# Editing an antibody Fv against a Cdc6 C-terminal domain-containing protein

The target, a Cdc6 C-terminal domain-containing protein: MDKKEIQQTILDILKKLRPTKWGASHTEEKNLFKRFPKHMRGTKQVKKVLEELYQLGFINKYKKTGETHVSLNIRKKKEIEQFLEE

The starting Fv, numbered sequentially along each chain: VH: QVQLVQSGAEVKKPGSSVKVSCKASGYTFDDYLLSWVRQAPGQGLEYLGYIDPASGLINYNDKFKGRVTITADKSTSTAYMELSSLRSEDTAVYYCARLVLREGDDGRGVWGQGTMVTVSS VL: DVVMTQSPLSLPVTLGQPASISCRSSQSLLHDNGNTYLYWFQQRPGQSPRRLIYKVSNRASGVPDRFSGSGSGTDFTLKISRVEAEDVGVYYCMQNLHHPITFGQGTKLEIK

Structure prediction before any mutation:
Amino acid sequence: MDKKEIQQTILDILKKLRPTKWGASHTEEKNLFKRFPKHMRGTKQVKKVLEELYQLGFINKYKKTGETHVSLNIRKKKEIEQFLEE
Amino acid sequence: QVQLVQSGAEVKKPGSSVKVSCKASGYTFDDYLLSWVRQAPGQGLEYLGYIDPASGLINYNDKFKGRVTITADKSTSTAYMELSSLRSEDTAVYYCARLVLREGDDGRGVWGQGTMVTVSS
Amino acid sequence: DVVMTQSPLSLPVTLGQPASISCRSSQSLLHDNGNTYLYWFQQRPGQSPRRLIYKVSNRASGVPDRFSGSGSGTDFTLKISRVEAEDVGVYYCMQNLHHPITFGQGTKLEIK
């Protein structure tokens, strides 16, 4: 998978968790990784792209009971929707 | 050798739009995010947004209320920034720049030469 | 948005003397990955800005070692150990942890 495909996969997974409740829906990182092809699950490549999306403001990260949770940033809804149409 | 070369100065009327180009050379265009920043006369720097040329992922500063559009053409290694519904407050020098560091970035902070956009009635 | 506050805004300095510029952020710039996303830029008169310091204390390629950066969390400092005539210009801090990217107001360094 190239970088664009990984970015789109992450954002699409998070969008589909709760399509009408952006920013309020979050999931454990491990559940996000399960939606990738087996050879990509939890790779450094996918983790790096996820970390970049967080740094760039497309996703939020939280710690809950020692587990990392991620969600979409509602403030980036337009940008995310345009990018997923590509 | 690494360069960002921008289009020339523009004089615009309020309510119109401007599109500034930024041609990259001397590096692999797709490997780096490209940001847009402006500087009003005598003022500081203000971030507009960036594009990831590798994927087309775009991030805007919401302060501009959807007036800014950033695009890239990989075949010409050229990025564009369009600002619509111009106001006198948009008078500034507009820069393209590599601002967001990635692993392996050399830290030189490559900036274009700037494009003066003057908005007057 | 994260507010970046520089002090002083105007800094007259005698050649050969040290200079120090403060930058304070309204939120911590420390990421969970251990990096702190604070940057310094220099803009000489009539020129585009250039990067001086990335991630608090790392000098960009080609930047003289008389420039140094320090700080953590929300408080950061740029130091010039001995000011030279070529150091005249405006210095900006920038944060790149919290969207959107924001800059300090700038510090204008001048020779007395």
């Amino acid at each position: 998978m190239d970088k664009k495909e990984i970015q789109q996969t992450i954002l699409d997974i998070l969008k589909k968790l709760r399509p009408t409740k952006w920013g309020a829906s979050h999931t454990e990182e491990k559940n996000l990784f399960k939606r990738f092809p087996k050879h990509m699950r939890g790779t450094k490549q996918v983790k790096k792209v996820l970390e970049e999306l967080y740094q760039l403001g497309f996703i939020n990260k939280y710690k809950k009971t020692g587990e990392t949770h991620v969600s979409l940033n509602i403030r980036k809804k337009k940008e995310i929707e345009q990018f997923l149409e590509e | 050798q690494v360069q960002l070369v921008q289009s020339g100065a523009e004089v615009k009327k309020p309510g119109s739009s401007v599109k500034v180009s930024c041609k990259a050379s001397g590096y692999t265009f797709d490997d780096y995010l490209l940001s847009w920043v402006r500087q009003a006369p005598g003022q500081g720097l203000e971030y507009l947004g960036y594009i990831d040329p590798a994927s087309g992922l775009i991030n805007y500063n919401d302060k501009f209320k959807g007036r800014v559009t950033i695009t890239a053409d990989k075949s010409t290694s050229t990025a564009y920034m369009e600002l619509s519904s111009l106001r006198s407050e948009d008078t500034a020098v507009y820069y393209c720049a590599r601002l967001v560091l990635r692993e392996g970035d050399d830290g030189r902070g490559v900036w274009g030469q700037g494009t003066m956009v003057t908005v007057s009635s | 948005d994260v507010v970046m506050t520089q002090s002083p805004l105007s800094l007259p300095v005698t050649l050969g003397q040290p200079a120090s510029i403060s930058c304070r952020s309204s939120q911590s710039l420390l990421h969970d990955n251990g990096n702190t996303y604070l940057y310094w830029f220099q803009q000489r008169p009539g020129q585009s800005p250039r990067r001086l310091i990335y991630k608090v204390s790392n000098r960009a390629s080609g930047v003289p070692d008389r420039f140094s950066g320090s700080g953590s969390g929300t408080d950061f400092t740029l130091k010039i150990s001995r000011v030279e005539a070529e150091d005249v210009g405006v210095y900006y801090c920038m944060q790149n942890l919290h969207h959107p990217i924001t800059f300090g107001q700038g510090t204008k360094l001048e020779i007395k």

All structures and effects on binding described here come from computational prediction, not from experiment.

1. The heavy-chain S55Y mutant shows far poorer predicted binding than the starting design. Serine rests against target K4 and F83 and hydrogen bonds to target Q7. The mutant cannot be placed reliably on the target, so the explanation is an inference: tyrosine is probably too large to reproduce this short polar contact.

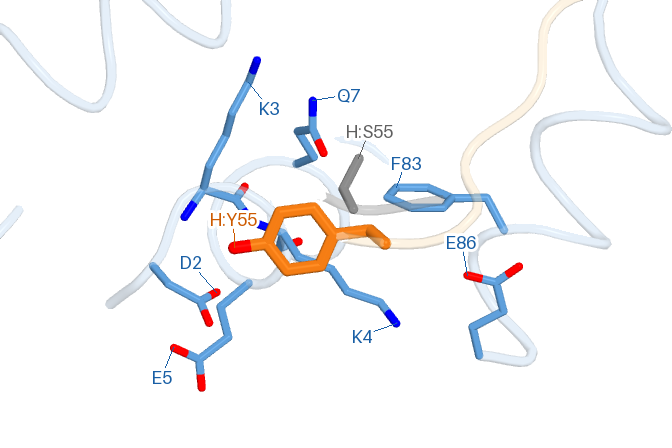
Heavy-chain S55Y overlaid on the earlier pose near target K4, Q7 and F83, with the old side chain gray, the new one orange and target residues blue. Dashes in these pictures mark polar contacts in a single prediction; a bond that most other predictions lack is treated as absent in the text.

2. The heavy-chain R102D mutant is predicted to be a much weaker binder than the working design, still the starting Fv. Arginine forms a salt bridge with target E52, despite lying near the positive target K3. No dependable pose emerges for aspartate, but charge reversal plausibly turns that bridge into repulsion.

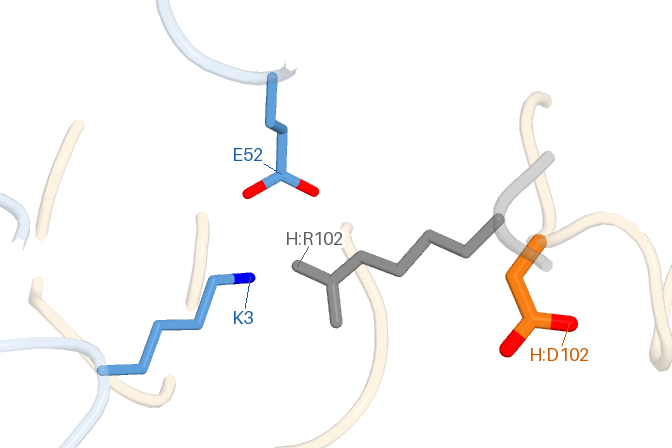
Heavy-chain R102D overlaid on the earlier pose near target K3 and E52.

3. The modelled outcome of heavy-chain L57A is a large loss in target engagement. Leucine covers a hydrophobic patch formed by target F58 and F83. Alanine is presumably too short to bury these rings, although its position is uncertain.

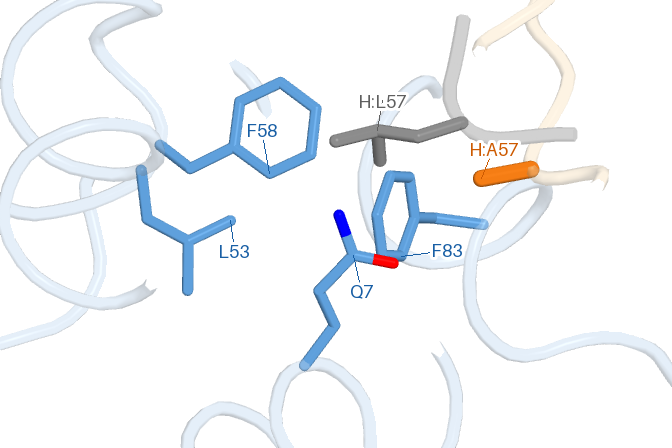
Heavy-chain L57A with target F58 and F83.

4. The heavy-chain Y50F + S55P mutant shows poorer computed binding. Tyrosine, which contacts target L56, loses its hydroxyl, while proline removes the hydroxyl that suits target Q7 and constrains the CDR-H2 backbone. The new complex is poorly defined, and neither edit can be blamed separately.

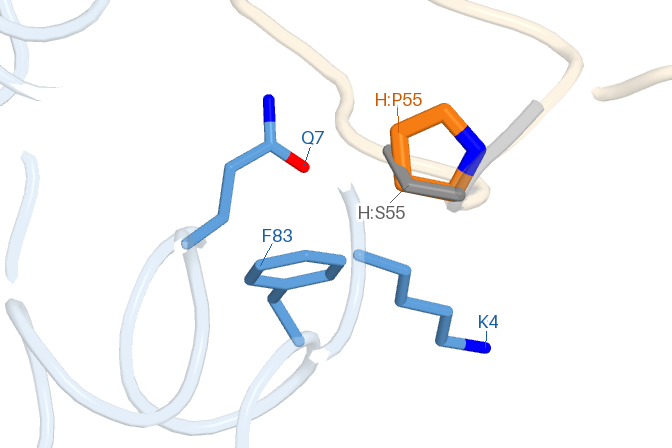
Heavy-chain S55P with target K4, Q7 and F83.

5. The light-chain H99A mutant is expected to be a weaker binder than the working design. This CDR-L3 histidine lies against target K76 and hydrogen bonds to it. The mutant has no trustworthy pose, but a methyl side chain cannot form such a bond, which may explain the loss.

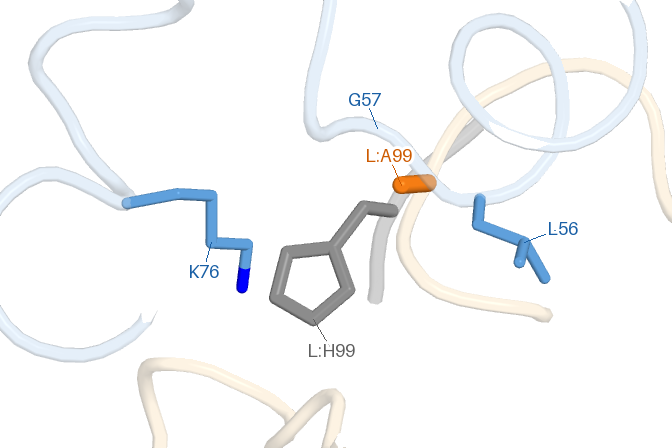
Light-chain H99A with target L56, G57 and K76.

6. For heavy-chain D31W, the predicted outcome is improved engagement, and this mutant becomes the working design. The CDR-H1 aspartate has no stable partner, whereas tryptophan contacts target K3, Q45, K48 and V49, with backbone hydrogen bonds to both lysines. Its broad ring probably suits their aliphatic stems. The pose also shifts: heavy-chain L33 gains target E52 and Q55, heavy-chain Y50 gains target Q55, and heavy-chain N59 and Y60 lose their hydrogen bonds to target K76.

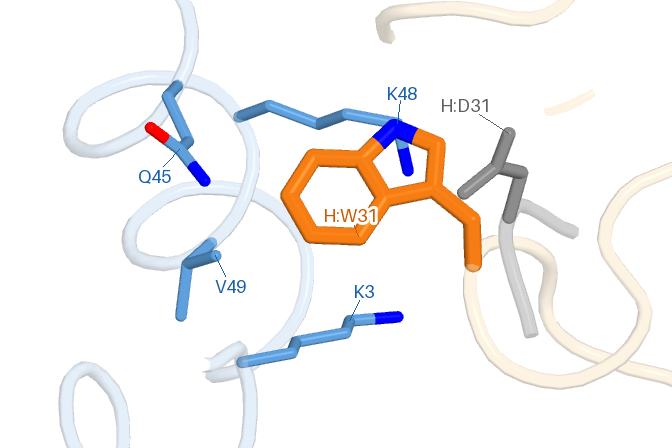
Heavy-chain D31W near target K3, Q45, K48 and V49, with the old binder overlaid on the new pose.

7. The mutant combining heavy-chain L57F + light-chain L97K shows far poorer modelled binding. The heavy-chain leucine fits against target F58 and F83, while the light-chain leucine only grazes target Y54. Phenylalanine may crowd the hydrophobic patch, or lysine may bring unwelcome charge; the pose is unresolved and the two effects cannot be separated.

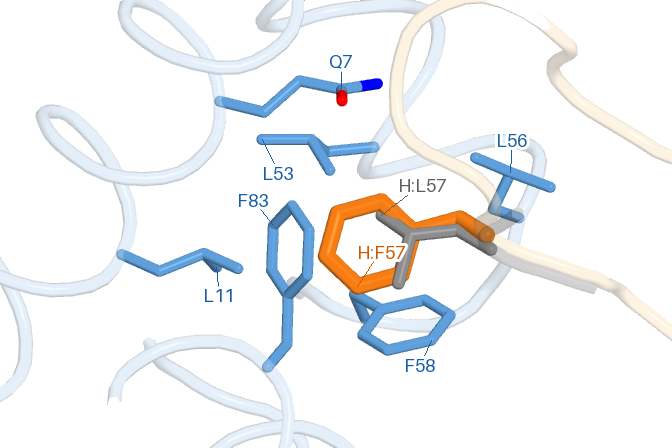
Heavy-chain L57F overlaid on the earlier pose near target L56, F58 and F83.

8. The light-chain H31Y mutant is about equal to the working design in predicted binding and is not retained. In CDR-L1, tyrosine keeps the histidine's contact with target Y54 and adds target K61, while heavy-chain L101 gains target E52. These extra contacts bring no evident benefit.

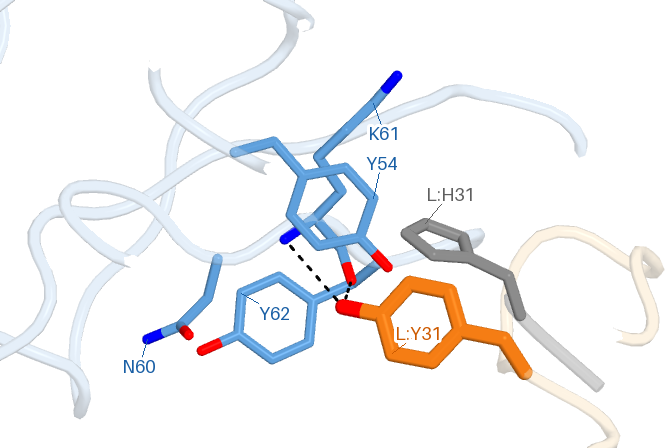
Light-chain H31Y near target Y54 and K61, with the old binder overlaid on the new pose.

9. The computed outcome of heavy-chain I58S is a large loss of engagement. Isoleucine only brushes target L56, F58 and K76, and the mutant cannot be positioned with confidence, so contacts do not explain the result. The side chain may instead support the shape of CDR-H2.

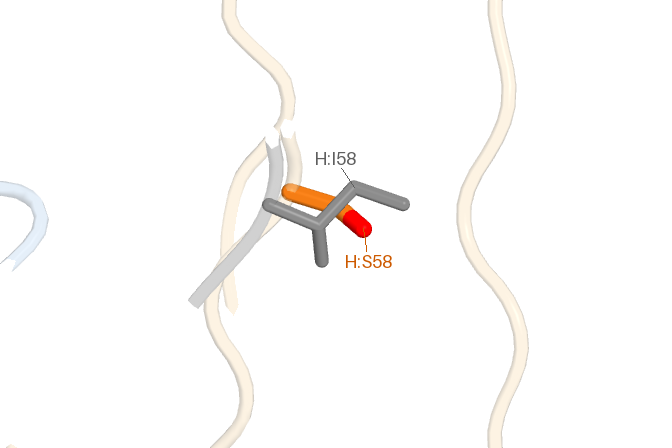
Heavy-chain I58S overlaid on the earlier pose, with no target residue close enough to draw.

10. The heavy-chain G104Y + G109D mutant shows better predicted binding, and both CDR-H3 edits are carried forward. Heavy-chain G104 scarcely reaches target K48, but tyrosine lies against target K47, K48 and E51. Heavy-chain L101 also gains target E52. Position 109 has no persistent contact before or after. Aromatic packing on long charged side chains is a plausible cause, though neither edit is tested alone.

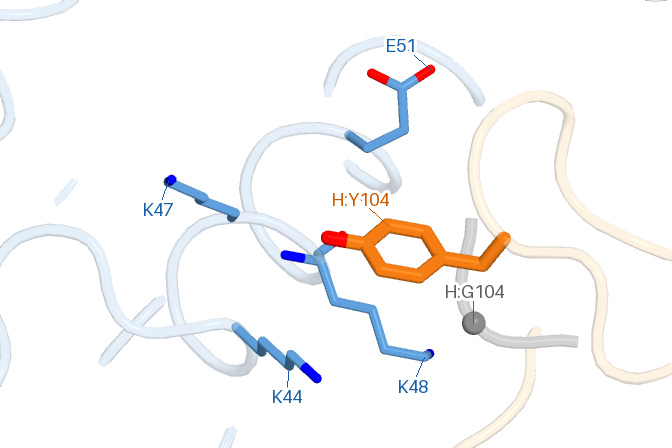
Heavy-chain G104Y with target K47, K48 and E51.

11. The heavy-chain A54E mutant is modelled as a much weaker binder than the working design. Alanine sits against target K3, where glutamate might seem a natural partner, yet no reliable complex results. The site may lack room, or disfavor another acid near heavy-chain D52.

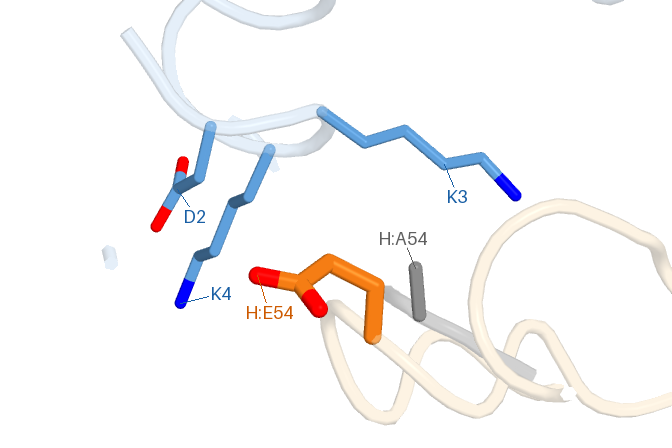
Heavy-chain A54E with target D2, K3 and K4.

12. The expected outcome of heavy-chain L33D is a large loss in binding. This CDR-H1 leucine nestles against target E52, Q55 and L56. Although its placement is uncertain, aspartate would remove hydrophobic surface and could put a negative charge beside target E52.

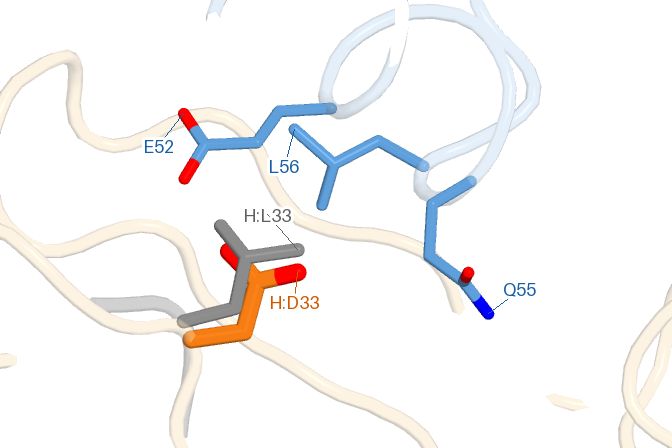
Heavy-chain L33D overlaid on the earlier pose near target E52, Q55 and L56.

13. The heavy-chain Y50I + light-chain H31Y mutant shows better computed binding and becomes the working design. Heavy-chain Y50 contacts and hydrogen bonds to target Q55; isoleucine merely skims target L56, which heavy-chain L57 now also contacts. Light-chain H31 by now hardly reaches target K61, whereas tyrosine rests on target Y54 and K61 and hydrogen bonds to the latter's backbone. Since H31Y alone is neutral in mutant 8, the gain may reflect Y50I, the pairing or the altered CDR-H3 background.

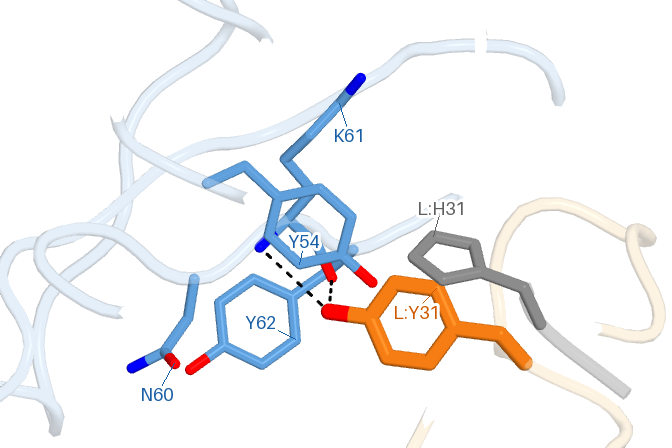
Light-chain H31Y near target Y54 and K61, with the preceding binder overlaid on the new pose.

14. The heavy-chain A54D + S55G mutant is predicted to be a far weaker binder than the working design. Aspartate keeps the alanine's contact with target K3 but forms no salt bridge. Glycine loses the serine's hydrogen bond to target Q7 and most of its packing with target K4 and F83. Heavy-chain R102 also loses a hydrogen bond to target Y54. Either edit could be responsible, as both positions are sensitive in earlier mutants.

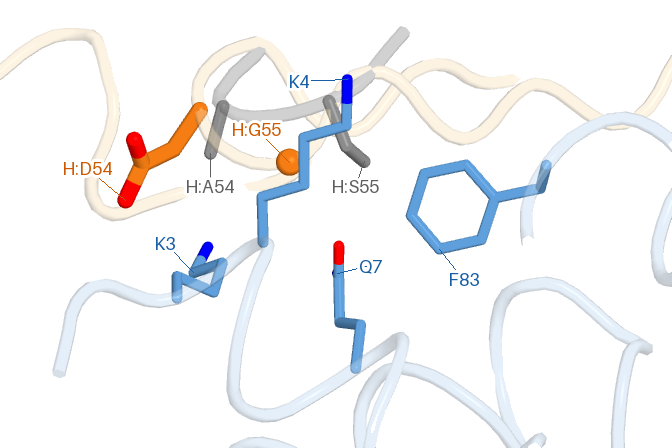
Heavy-chain A54D + S55G with target K3, K4, Q7 and F83.

15. For heavy-chain S55R, the modelled outcome is a large loss of engagement. Arginine still contacts target K4 and F83, but exchanges the hydrogen bond to target Q7 for one to Q8 and a salt bridge with E86. Elsewhere, heavy-chain K74 approaches the like-charged target K4, and heavy-chain L101 trades target Q55 for K48. The new bonds apparently cannot replace the compact fit of serine.

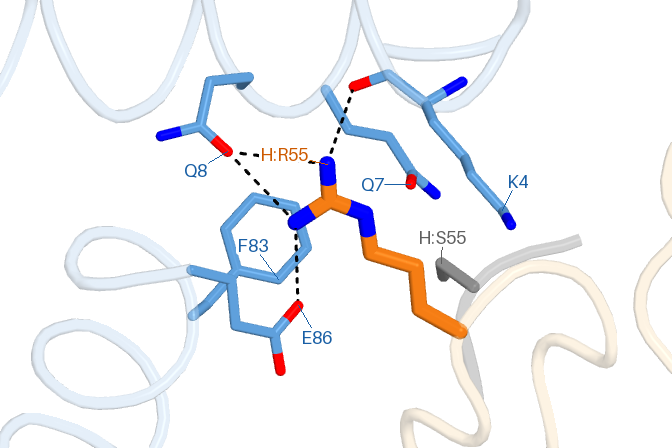
Heavy-chain S55R with target K4, Q7, Q8, F83 and E86.

16. The heavy-chain G56D mutant shows essentially unchanged predicted binding and is not kept. Neither residue engages the target steadily, which may explain why this CDR-H2 position tolerates an acid. Packing of heavy-chain W31 with target K48 and of light-chain Y31 with target Y54 lapses without apparent cost.

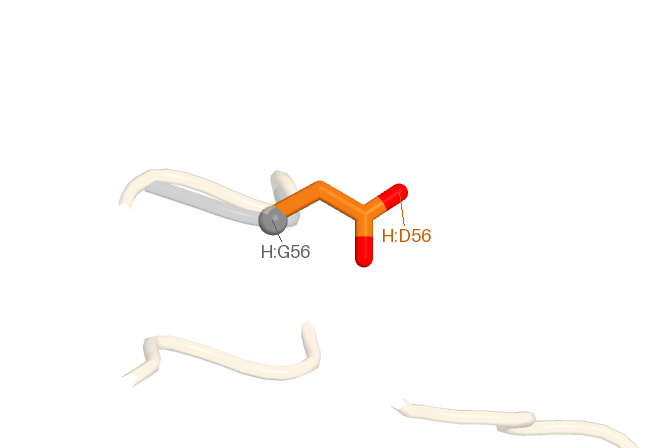
Heavy-chain G56D, with no target residue close enough to draw.

The best design overall is mutant 13, carrying heavy-chain D31W + Y50I + G104Y + G109D and light-chain H31Y. It is predicted to bind far better than the starting Fv, with moderate confidence in its interface.

Its sequence: VH: QVQLVQSGAEVKKPGSSVKVSCKASGYTFDWYLLSWVRQAPGQGLEYLGIIDPASGLINYNDKFKGRVTITADKSTSTAYMELSSLRSEDTAVYYCARLVLREYDDGRDVWGQGTMVTVSS VL: DVVMTQSPLSLPVTLGQPASISCRSSQSLLYDNGNTYLYWFQQRPGQSPRRLIYKVSNRASGVPDRFSGSGSGTDFTLKISRVEAEDVGVYYCMQNLHHPITFGQGTKLEIK

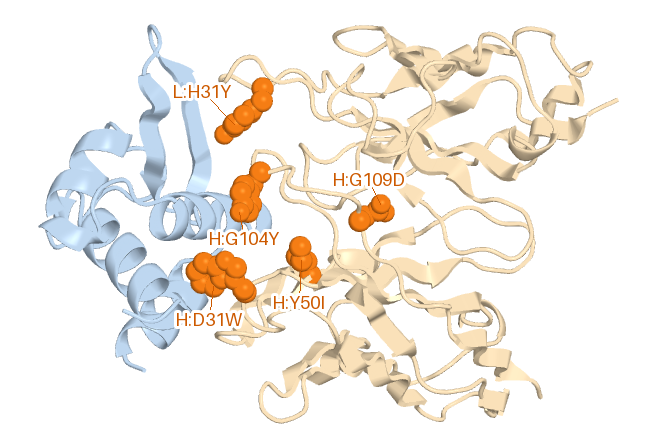
The final complex, with the target pale blue, the binder pale orange and side chains differing from the start as orange spheres.

The predictions favor an interface carried mainly by the heavy chain. In CDR-H2, they favor an acid at position 52 for target K3, a small alanine at 54, serine at 55 for target Q7, and leucine at 57 for target L56, F58 and F83. Heavy-chain L33 and I58 are best left hydrophobic. Heavy-chain R102, which ends up hydrogen bonded to target Y54, is preferred over an acid.

Predicted gains accompany aromatic residues at previously underused positions: tryptophan at heavy-chain 31 against target K3, Q45 and K48, tyrosine at heavy-chain 104 against target K48, and tyrosine at light-chain 31 against target Y54 and K61. Only the tryptophan is shown to help alone; the tyrosines improve the design alongside heavy-chain G109D and Y50I, respectively. The predictions disfavor acids at heavy-chain 33, 54 and 102, resizing heavy-chain 55 or 57, and truncating heavy-chain I58 or, in the starting pose, light-chain H99.